Researcher: The target is a CBS domain-containing protein from Actinomycetota, and the binder is a nanobody.

Target sequence: MPTPRGGVMTIPGRVADIMTTDVVTLRPEDPVDEAARKLIERNVGGAPVVDAQGRLVGLLEDDDLLVQETRLHLPTAISILGGVLEWPPSVHHFEQELRKAVGATVADVMDPDLASCSEDDSVEDVATRLHDEDRRRLPVVRDGGVVGMVARGDILRAMVEARPRHAD

Starting nanobody: QVQLQESGGGLVQAGGSLRLSCAASGSTDSLDVMGWYRQAPGKQRELVAHSNDEGGTDYADSVKGRFTISRDNAKNTVYLQMNSLKPEDTAVYYCNALELIGFIVMEEYWGQGTQVTVSS

Predicted complex (target, then binder):
């Protein structure tokens, strides 16, 4: 893959400077269907799962639920529990699949990997982690508690702001 | 190849409202950032608003409180609700999208633009 001529931009700053602080969070006991609706209504691709003390216990992403298909004709396809529920030949088959999905909790489908970063991490180090680990986002934690979220869009906005406006 | 298609522009009286839409096609994933720029006659193109796929938004000072950006990630579509329109909002509005495709390598996409005209 070719890199742009003029090379790699250096993105100054720390995660604290670019992170989202108004973080949508979920609880492991939340019903999957309520969690899916929350991701859609809040227009987020994922959310950290936290315990009663706000400590990170997992991450739920729309790919785990295939939430991007909720706007399709429901009898055609539903994506729940990280899989695609094929369009059934009859309505009662669809109802059976939906009942199975509605009974699940966030804990049942979440990624329990506690990958996270710190407010004090450099933006470039986090950009490297997102790329190398093929991640869309990382929770930002302080003493185990979620204080923010950093995603690819935050890196991109920092890159846009770093463009040579300083050459004025 | 990602393609961006705008709609919803037109002529409106001052104080009125318009809603712009921009649909992205040619990508299986959500675009990391989608948004809007505008260019008035004789002026440079300026950012109006960006929305990322994590609920974050960013607005130009001149439109804060009047414009609202939103996105529908399932449709890969971004919207701009423009209220309390003023003649100085007259411009060609361009859909813009950004994708992080490498370590710190950005790809940028542009729509063809849609004209918004606000009459006094």

Numbering runs sequentially along each chain, with no antibody scheme. How does this design sit?

Modeller: Every structure and binding outcome here is a computed prediction, with nothing measured. The nanobody gathers around a helical stretch of the target, with D32 and V33 of CDR1 and L98, L100 and M106 of CDR3 all against target L156. In CDR2, D53 and G55 make backbone hydrogen bonds to target loop residues G45 and N43. Salt bridges join binder E54 to target R137 and binder E108 to target R163.

Researcher: With that as the baseline, what do D32N in CDR1 and G102Y in CDR3 do?

Modeller: Predicted binding is far weaker. D32 lies against target R152 and L156, and G102 grazes target H131, but the mutant cannot be placed reliably. Either the lost charge or the added bulk could be responsible.

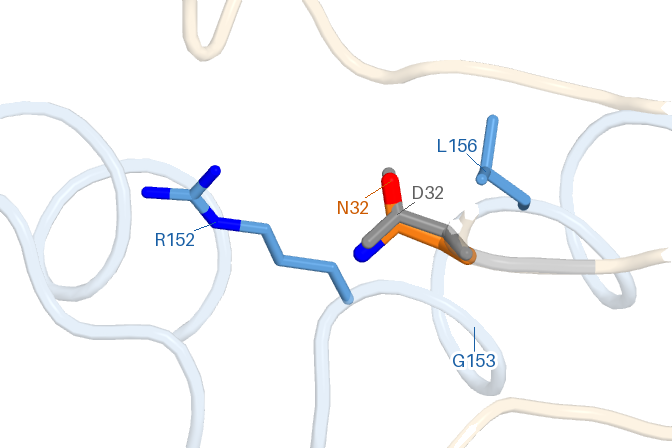
D32N laid onto the earlier pose, with the old side chain gray, the new one orange, and target R152, G153 and L156 blue. Only one of the repeated predictions is pictured each time, with dashes for its possible hydrogen bonds; some don't hold up in repeat predictions, and the text doesn't count them.

Researcher: What about I101G in CDR3?

Modeller: Predicted affinity rises sharply, and this mutant becomes the baseline. The isoleucine has no steady partner, and the glycine only brushes target H131. Elsewhere, binder D58 gains a salt bridge to target R157 and binder L100 reaches target A127, while CDR3 loses some packing against target T128 and V8. Glycine's flexibility may let the loop settle better.

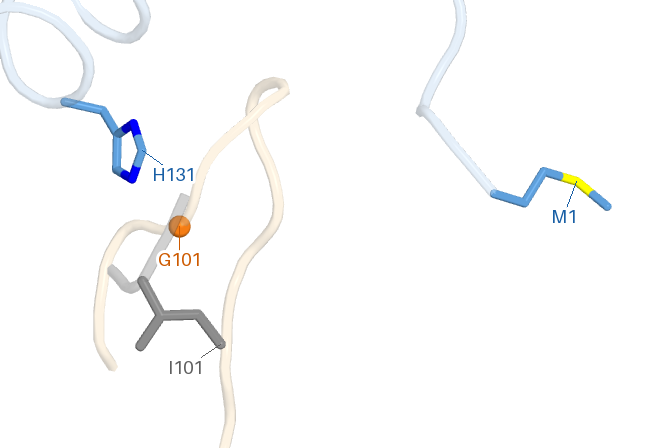
I101G with target M1 and H131.

Researcher: And L100Q with G101N, both in CDR3?

Modeller: The pair underperforms badly in silico. L100 nestles among target A127, R152, I155 and L156, with G101 beside target H131, whereas the mutant has no dependable pose. A polar amide may suit that largely nonpolar patch poorly, though losing the glycine could also matter.

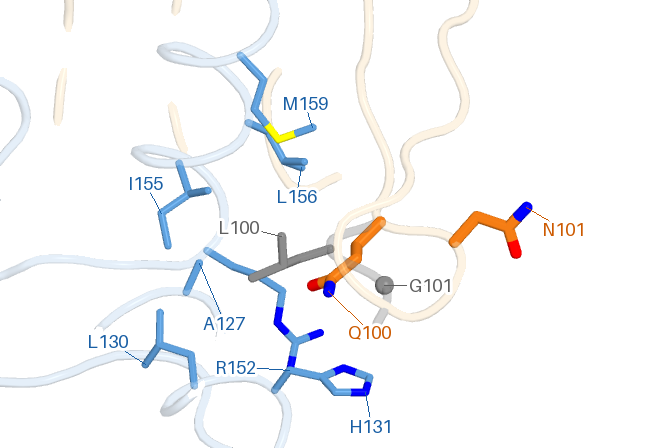
L100Q and G101N with target A127, H131, R152, I155 and L156.

Researcher: How does E54D in CDR2 fare with F103L in CDR3?

Modeller: Predicted binding is about the same, so the baseline stays. E54 bridges to target R137 and rests on A151, while the shorter aspartate only skims these and the target's N43 to G45 loop. F103 hardly reaches target V8, and leucine finds no steady partner. The contacts don't explain why losing the bridge costs so little.

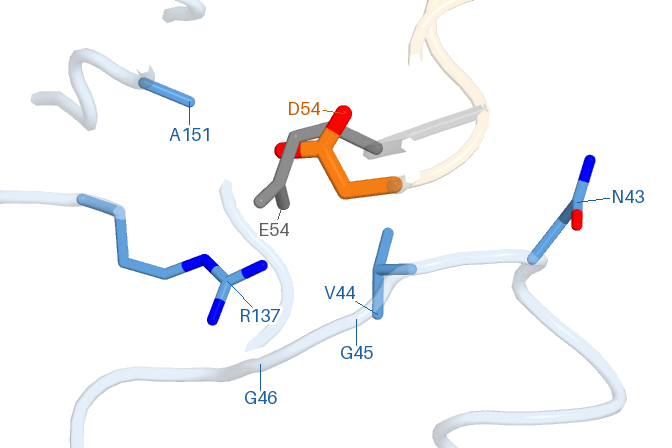
E54D with target N43, V44, G45, R137 and A151.

Researcher: What happens with D32Y in CDR1 and L98E in CDR3?

Modeller: Predicted affinity falls steeply. Both original residues lean on target L156, and no reliable placement emerges for the mutant. A charge beside that leucine is plausibly costly, but so is fitting in a large ring.

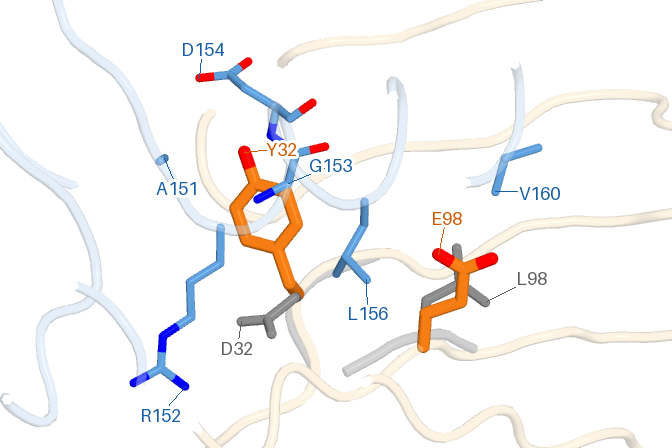
D32Y and L98E laid onto the earlier pose, with target R152, L156 and V160.

Researcher: And E54D alone?

Modeller: It performs about level with the baseline in silico and is not kept. Here aspartate retains the bridge to target R137 and makes a backbone hydrogen bond with target G45. Binder D32 gains a bridge to target R152 as binder D58 loses its own to target R157. Either acid seems workable at position 54.

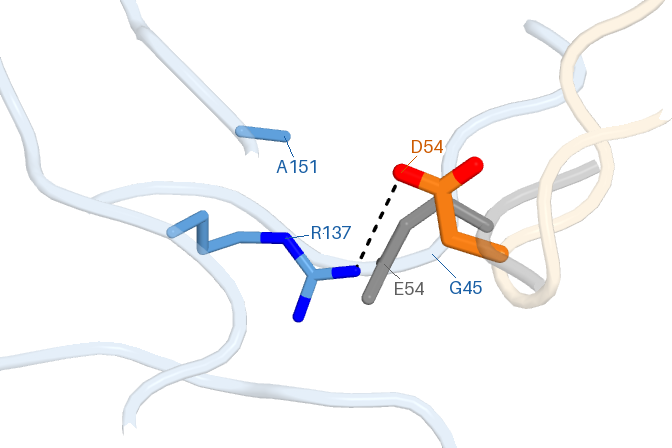
E54D, with the old binder laid onto the new pose, beside target G45, R137 and A151.

Researcher: What of D32I in CDR1 with G55S in CDR2?

Modeller: Predicted binding is much weaker. The baseline has D32 against target R152 and L156, and G55 bonded to the backbone of target N43. The mutant's position is too uncertain to show contacts, and neither edit can be singled out.

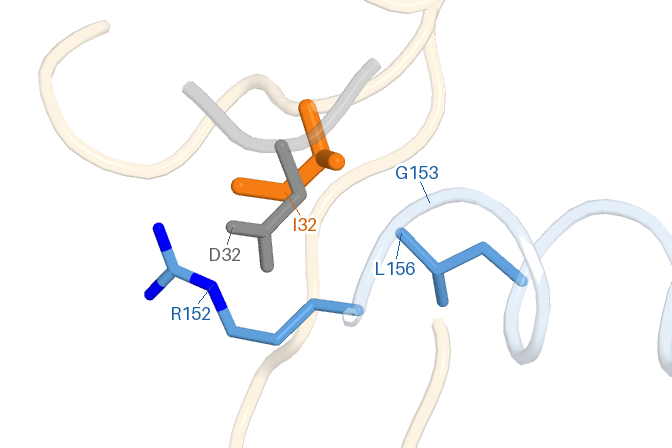
D32I with target R152, G153 and L156.

Researcher: What does G55Y do by itself?

Modeller: It underperforms by a wide margin in silico. The glycine's backbone bond to target N43 gives way to tyrosine contacts with target L156 and R157, including a backbone hydrogen bond to the latter. The pose shifts, and despite new contacts with target V160, binder E54 loses its bridge to target R137. Glycine may be what lets CDR2 fit close to the target loop.

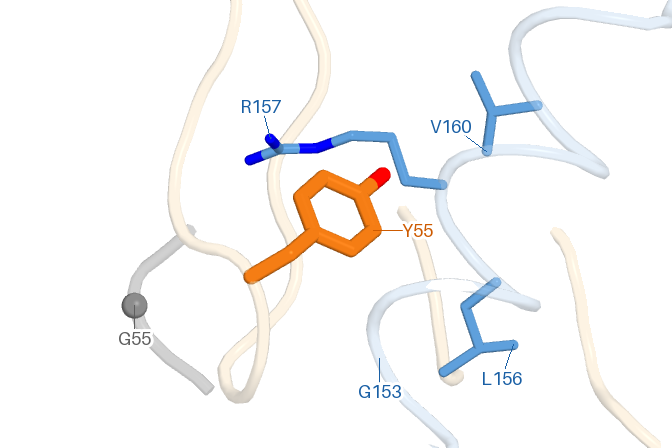
G55Y, with the old binder laid onto the new pose, beside target G153, L156, R157 and V160.

Researcher: How about D32Q in CDR1 and I104Y in CDR3?

Modeller: Predicted affinity falls. Glutamine keeps the contacts with target R152 and L156. I104 lies against target I11 and E124, whereas tyrosine meets I11, A127 and T128, hydrogen bonding to the last. Meanwhile, binder D58 loses its bridge and binder L100 leaves target A127. Those losses may outweigh the new bond, whichever edit causes them.

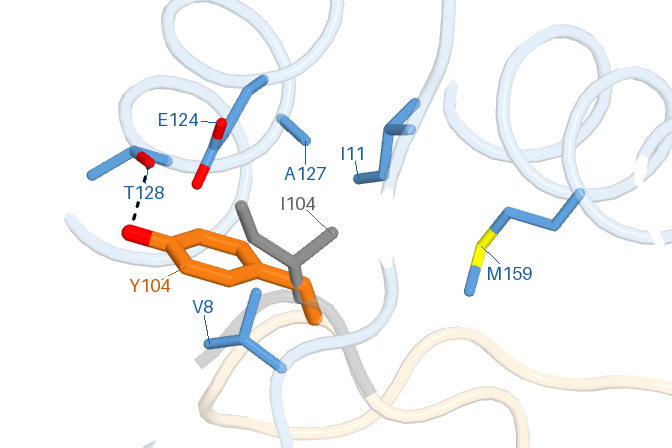
I104Y with target I11, E124, A127 and T128.

Researcher: And L100V alone, in CDR3?

Modeller: Predicted binding is far weaker. Leucine spans target A127, R152, I155 and L156, but with valine there is no trustworthy pose. Being nonpolar is apparently insufficient, since valine is shorter, branches nearer the backbone and probably cannot fill the same space.

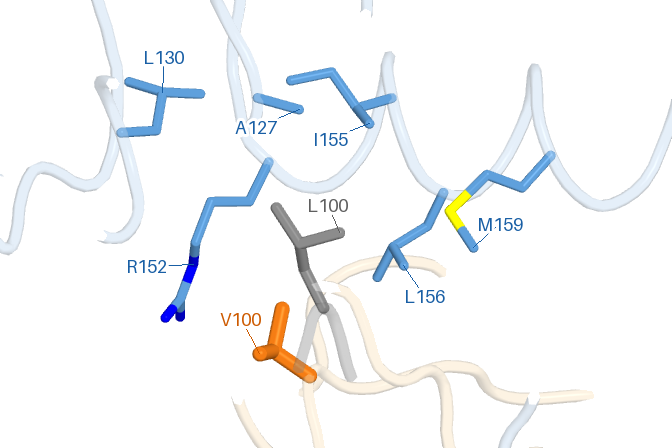
L100V with target A127, R152, I155 and L156.

Researcher: What about G102A in the same loop?

Modeller: Predicted affinity is essentially unchanged, and the baseline keeps its glycine. Both residues hydrogen bond to target H131 through the backbone, which may be why a methyl group is tolerated, although binder L100 loses its packing against target R152.

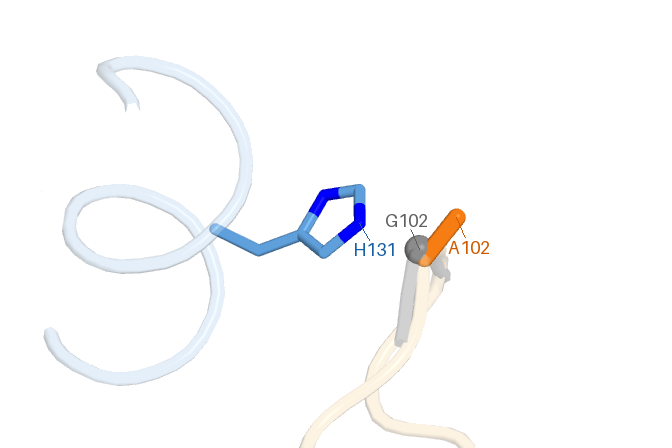
G102A with target H131.

Researcher: How do L98K and G101S in CDR3 fare?

Modeller: This mutant underperforms heavily in silico. L98 rests on target L156 and G101 skims target H131, but their replacements cannot be located with confidence. Lysine brings charge to a nonpolar contact and serine restricts the backbone, so either could do harm.

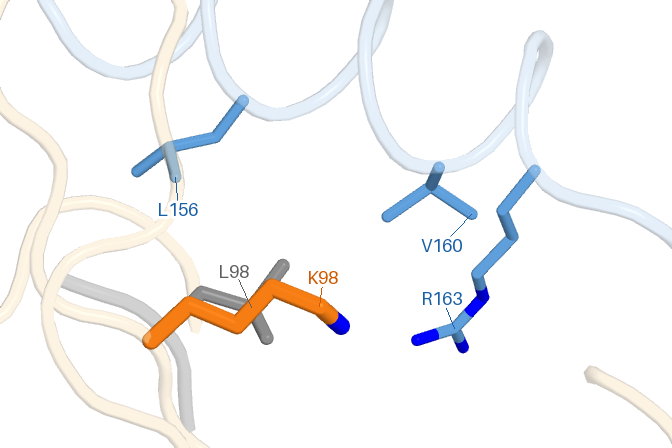
L98K laid onto the earlier pose, with target L156, V160 and R163.

Researcher: And G55T in CDR2 with L100I in CDR3?

Modeller: There is a large fall in predicted affinity. The edits alter both the glycine bonded to target N43 and the leucine against target I155 and L156, and no convincing pose results. Both new side chains branch next to the backbone, which may fit poorly at either site.

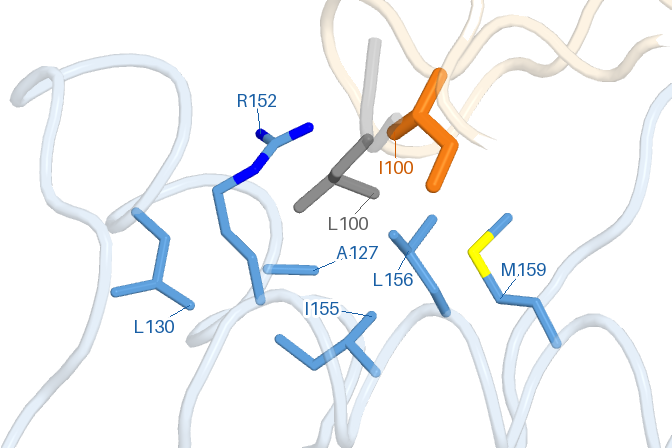
L100I with target A127, R152, I155 and L156.

Researcher: What about L100F with G101T in CDR3?

Modeller: Predicted binding is much weaker. Phenylalanine keeps target R152 and L156, adding a backbone hydrogen bond to R152, but lacks leucine's packing with target A127 and I155. Threonine loses the light touch on target H131. Gains elsewhere do not compensate, perhaps because the ring fits poorly or the loop stiffens.

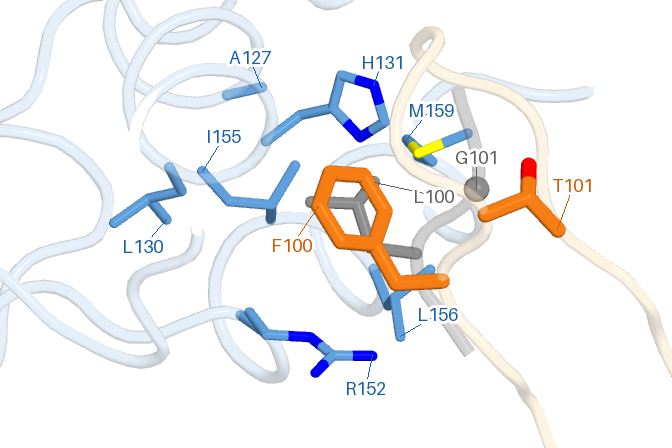
L100F and G101T with target A127, H131, R152, I155 and L156.

Researcher: What do N52T and G56R in CDR2 do?

Modeller: The mutant outperforms in silico and becomes the baseline. N52 only grazes target G153 and D154, while threonine sits against G153 and R157. G56 has no steady partner, but arginine forms a salt bridge with target D154 and hydrogen bonds to target T20 and the I18 backbone. It also lies against target R157, so the new contacts seem to outweigh that like charge. The credit belongs to the pair.

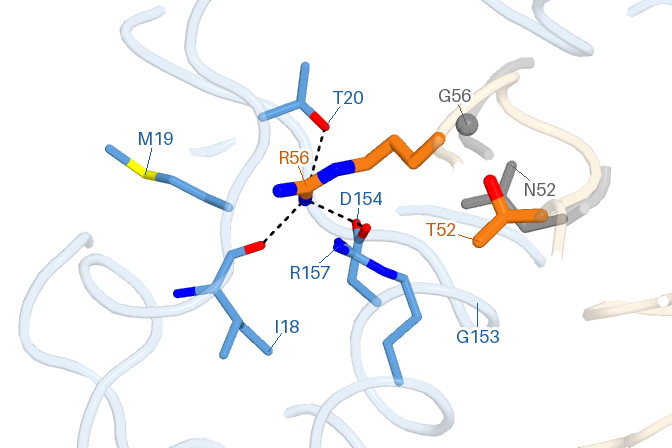
N52T and G56R with target I18, T20, G153, D154 and R157.

Researcher: And V33L in CDR1 with I104L in CDR3?

Modeller: Predicted binding is stronger, and both edits join the baseline. Position 33 trades target G153 for R157 while keeping L156. Position 104 lets go of target I11 and retains E124, A127 and M159. Binder H50 takes over from binder M106 against target V160, and binder E54 moves from target A151 to V44. This suggests a better nonpolar fit, though neither edit is isolated.

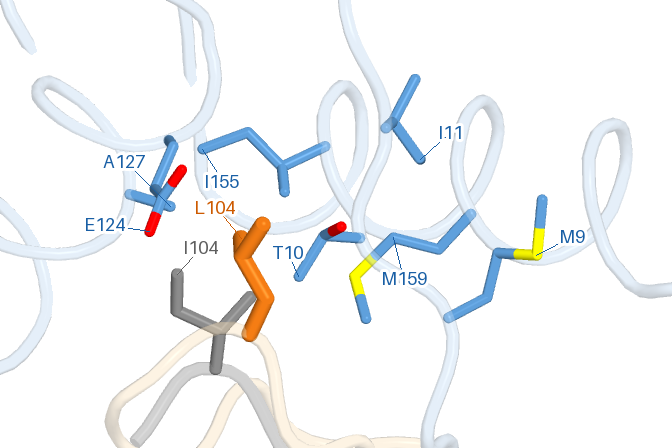
I104L with target I11, E124, A127 and M159.

Researcher: What about L33G in CDR1 with H50D in CDR2?

Modeller: Predicted affinity drops greatly. Glycine loses the leucine's hold on target L156 and R157, and aspartate merely brushes R157 where histidine rests on target V160. The pose shifts, bringing binder D29 near the like charge of target D63. Removing that packing probably unseats the nanobody.

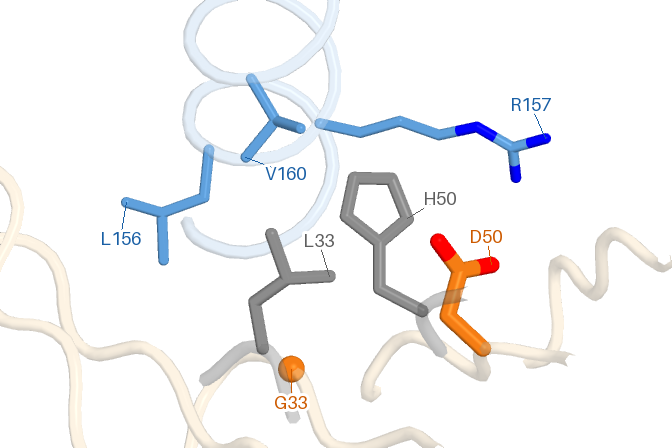
L33G and H50D with target L156, R157 and V160.

Researcher: Which design comes out best overall?

Modeller: The one carrying V33L, N52T, G56R, I101G and I104L. Its predicted binding is far stronger than the starting design's, and its interface is modelled with confidence.

Final nanobody: QVQLQESGGGLVQAGGSLRLSCAASGSTDSLDLMGWYRQAPGKQRELVAHSTDEGRTDYADSVKGRFTISRDNAKNTVYLQMNSLKPEDTAVYYCNALELGGFLVMEEYWGQGTQVTVSS

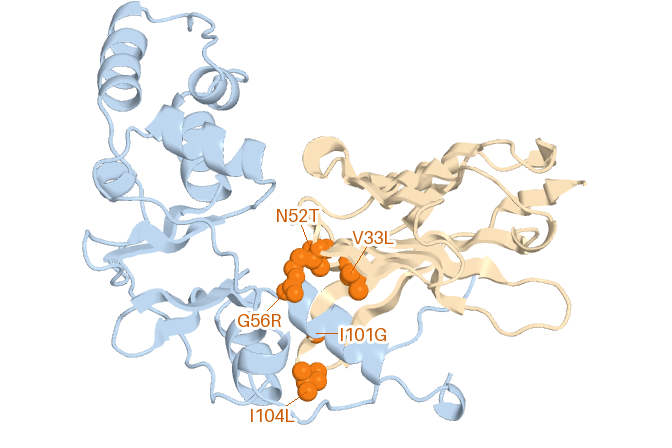
The whole final complex, with the target pale blue, the binder pale orange and side chains that differ from the start as orange spheres.

Researcher: What does this target want from a binder?

Modeller: The predictions favor nonpolar cover over the target's helical surface around L156, M159 and A127, supplied by binder L33, L98, L100, L104 and M106. Leucine at 100 looks especially important, since valine alone is very costly. They also favor glycine over isoleucine at binder position 101 and over tyrosine at 55, while 102 tolerates alanine.

Around that core, the preferred design has complementary charges: an acid at binder 54 for target R137, binder D58 for target R157, and binder E108 for target R163. Binder R56, introduced alongside T52, pairs with target D154.

The predictions argue against reshaping the binder's L100 or enlarging its G55. On the weaker evidence of paired edits, they also discourage replacing its D32, putting a charge at 98, or stripping the packing from 33 and 50.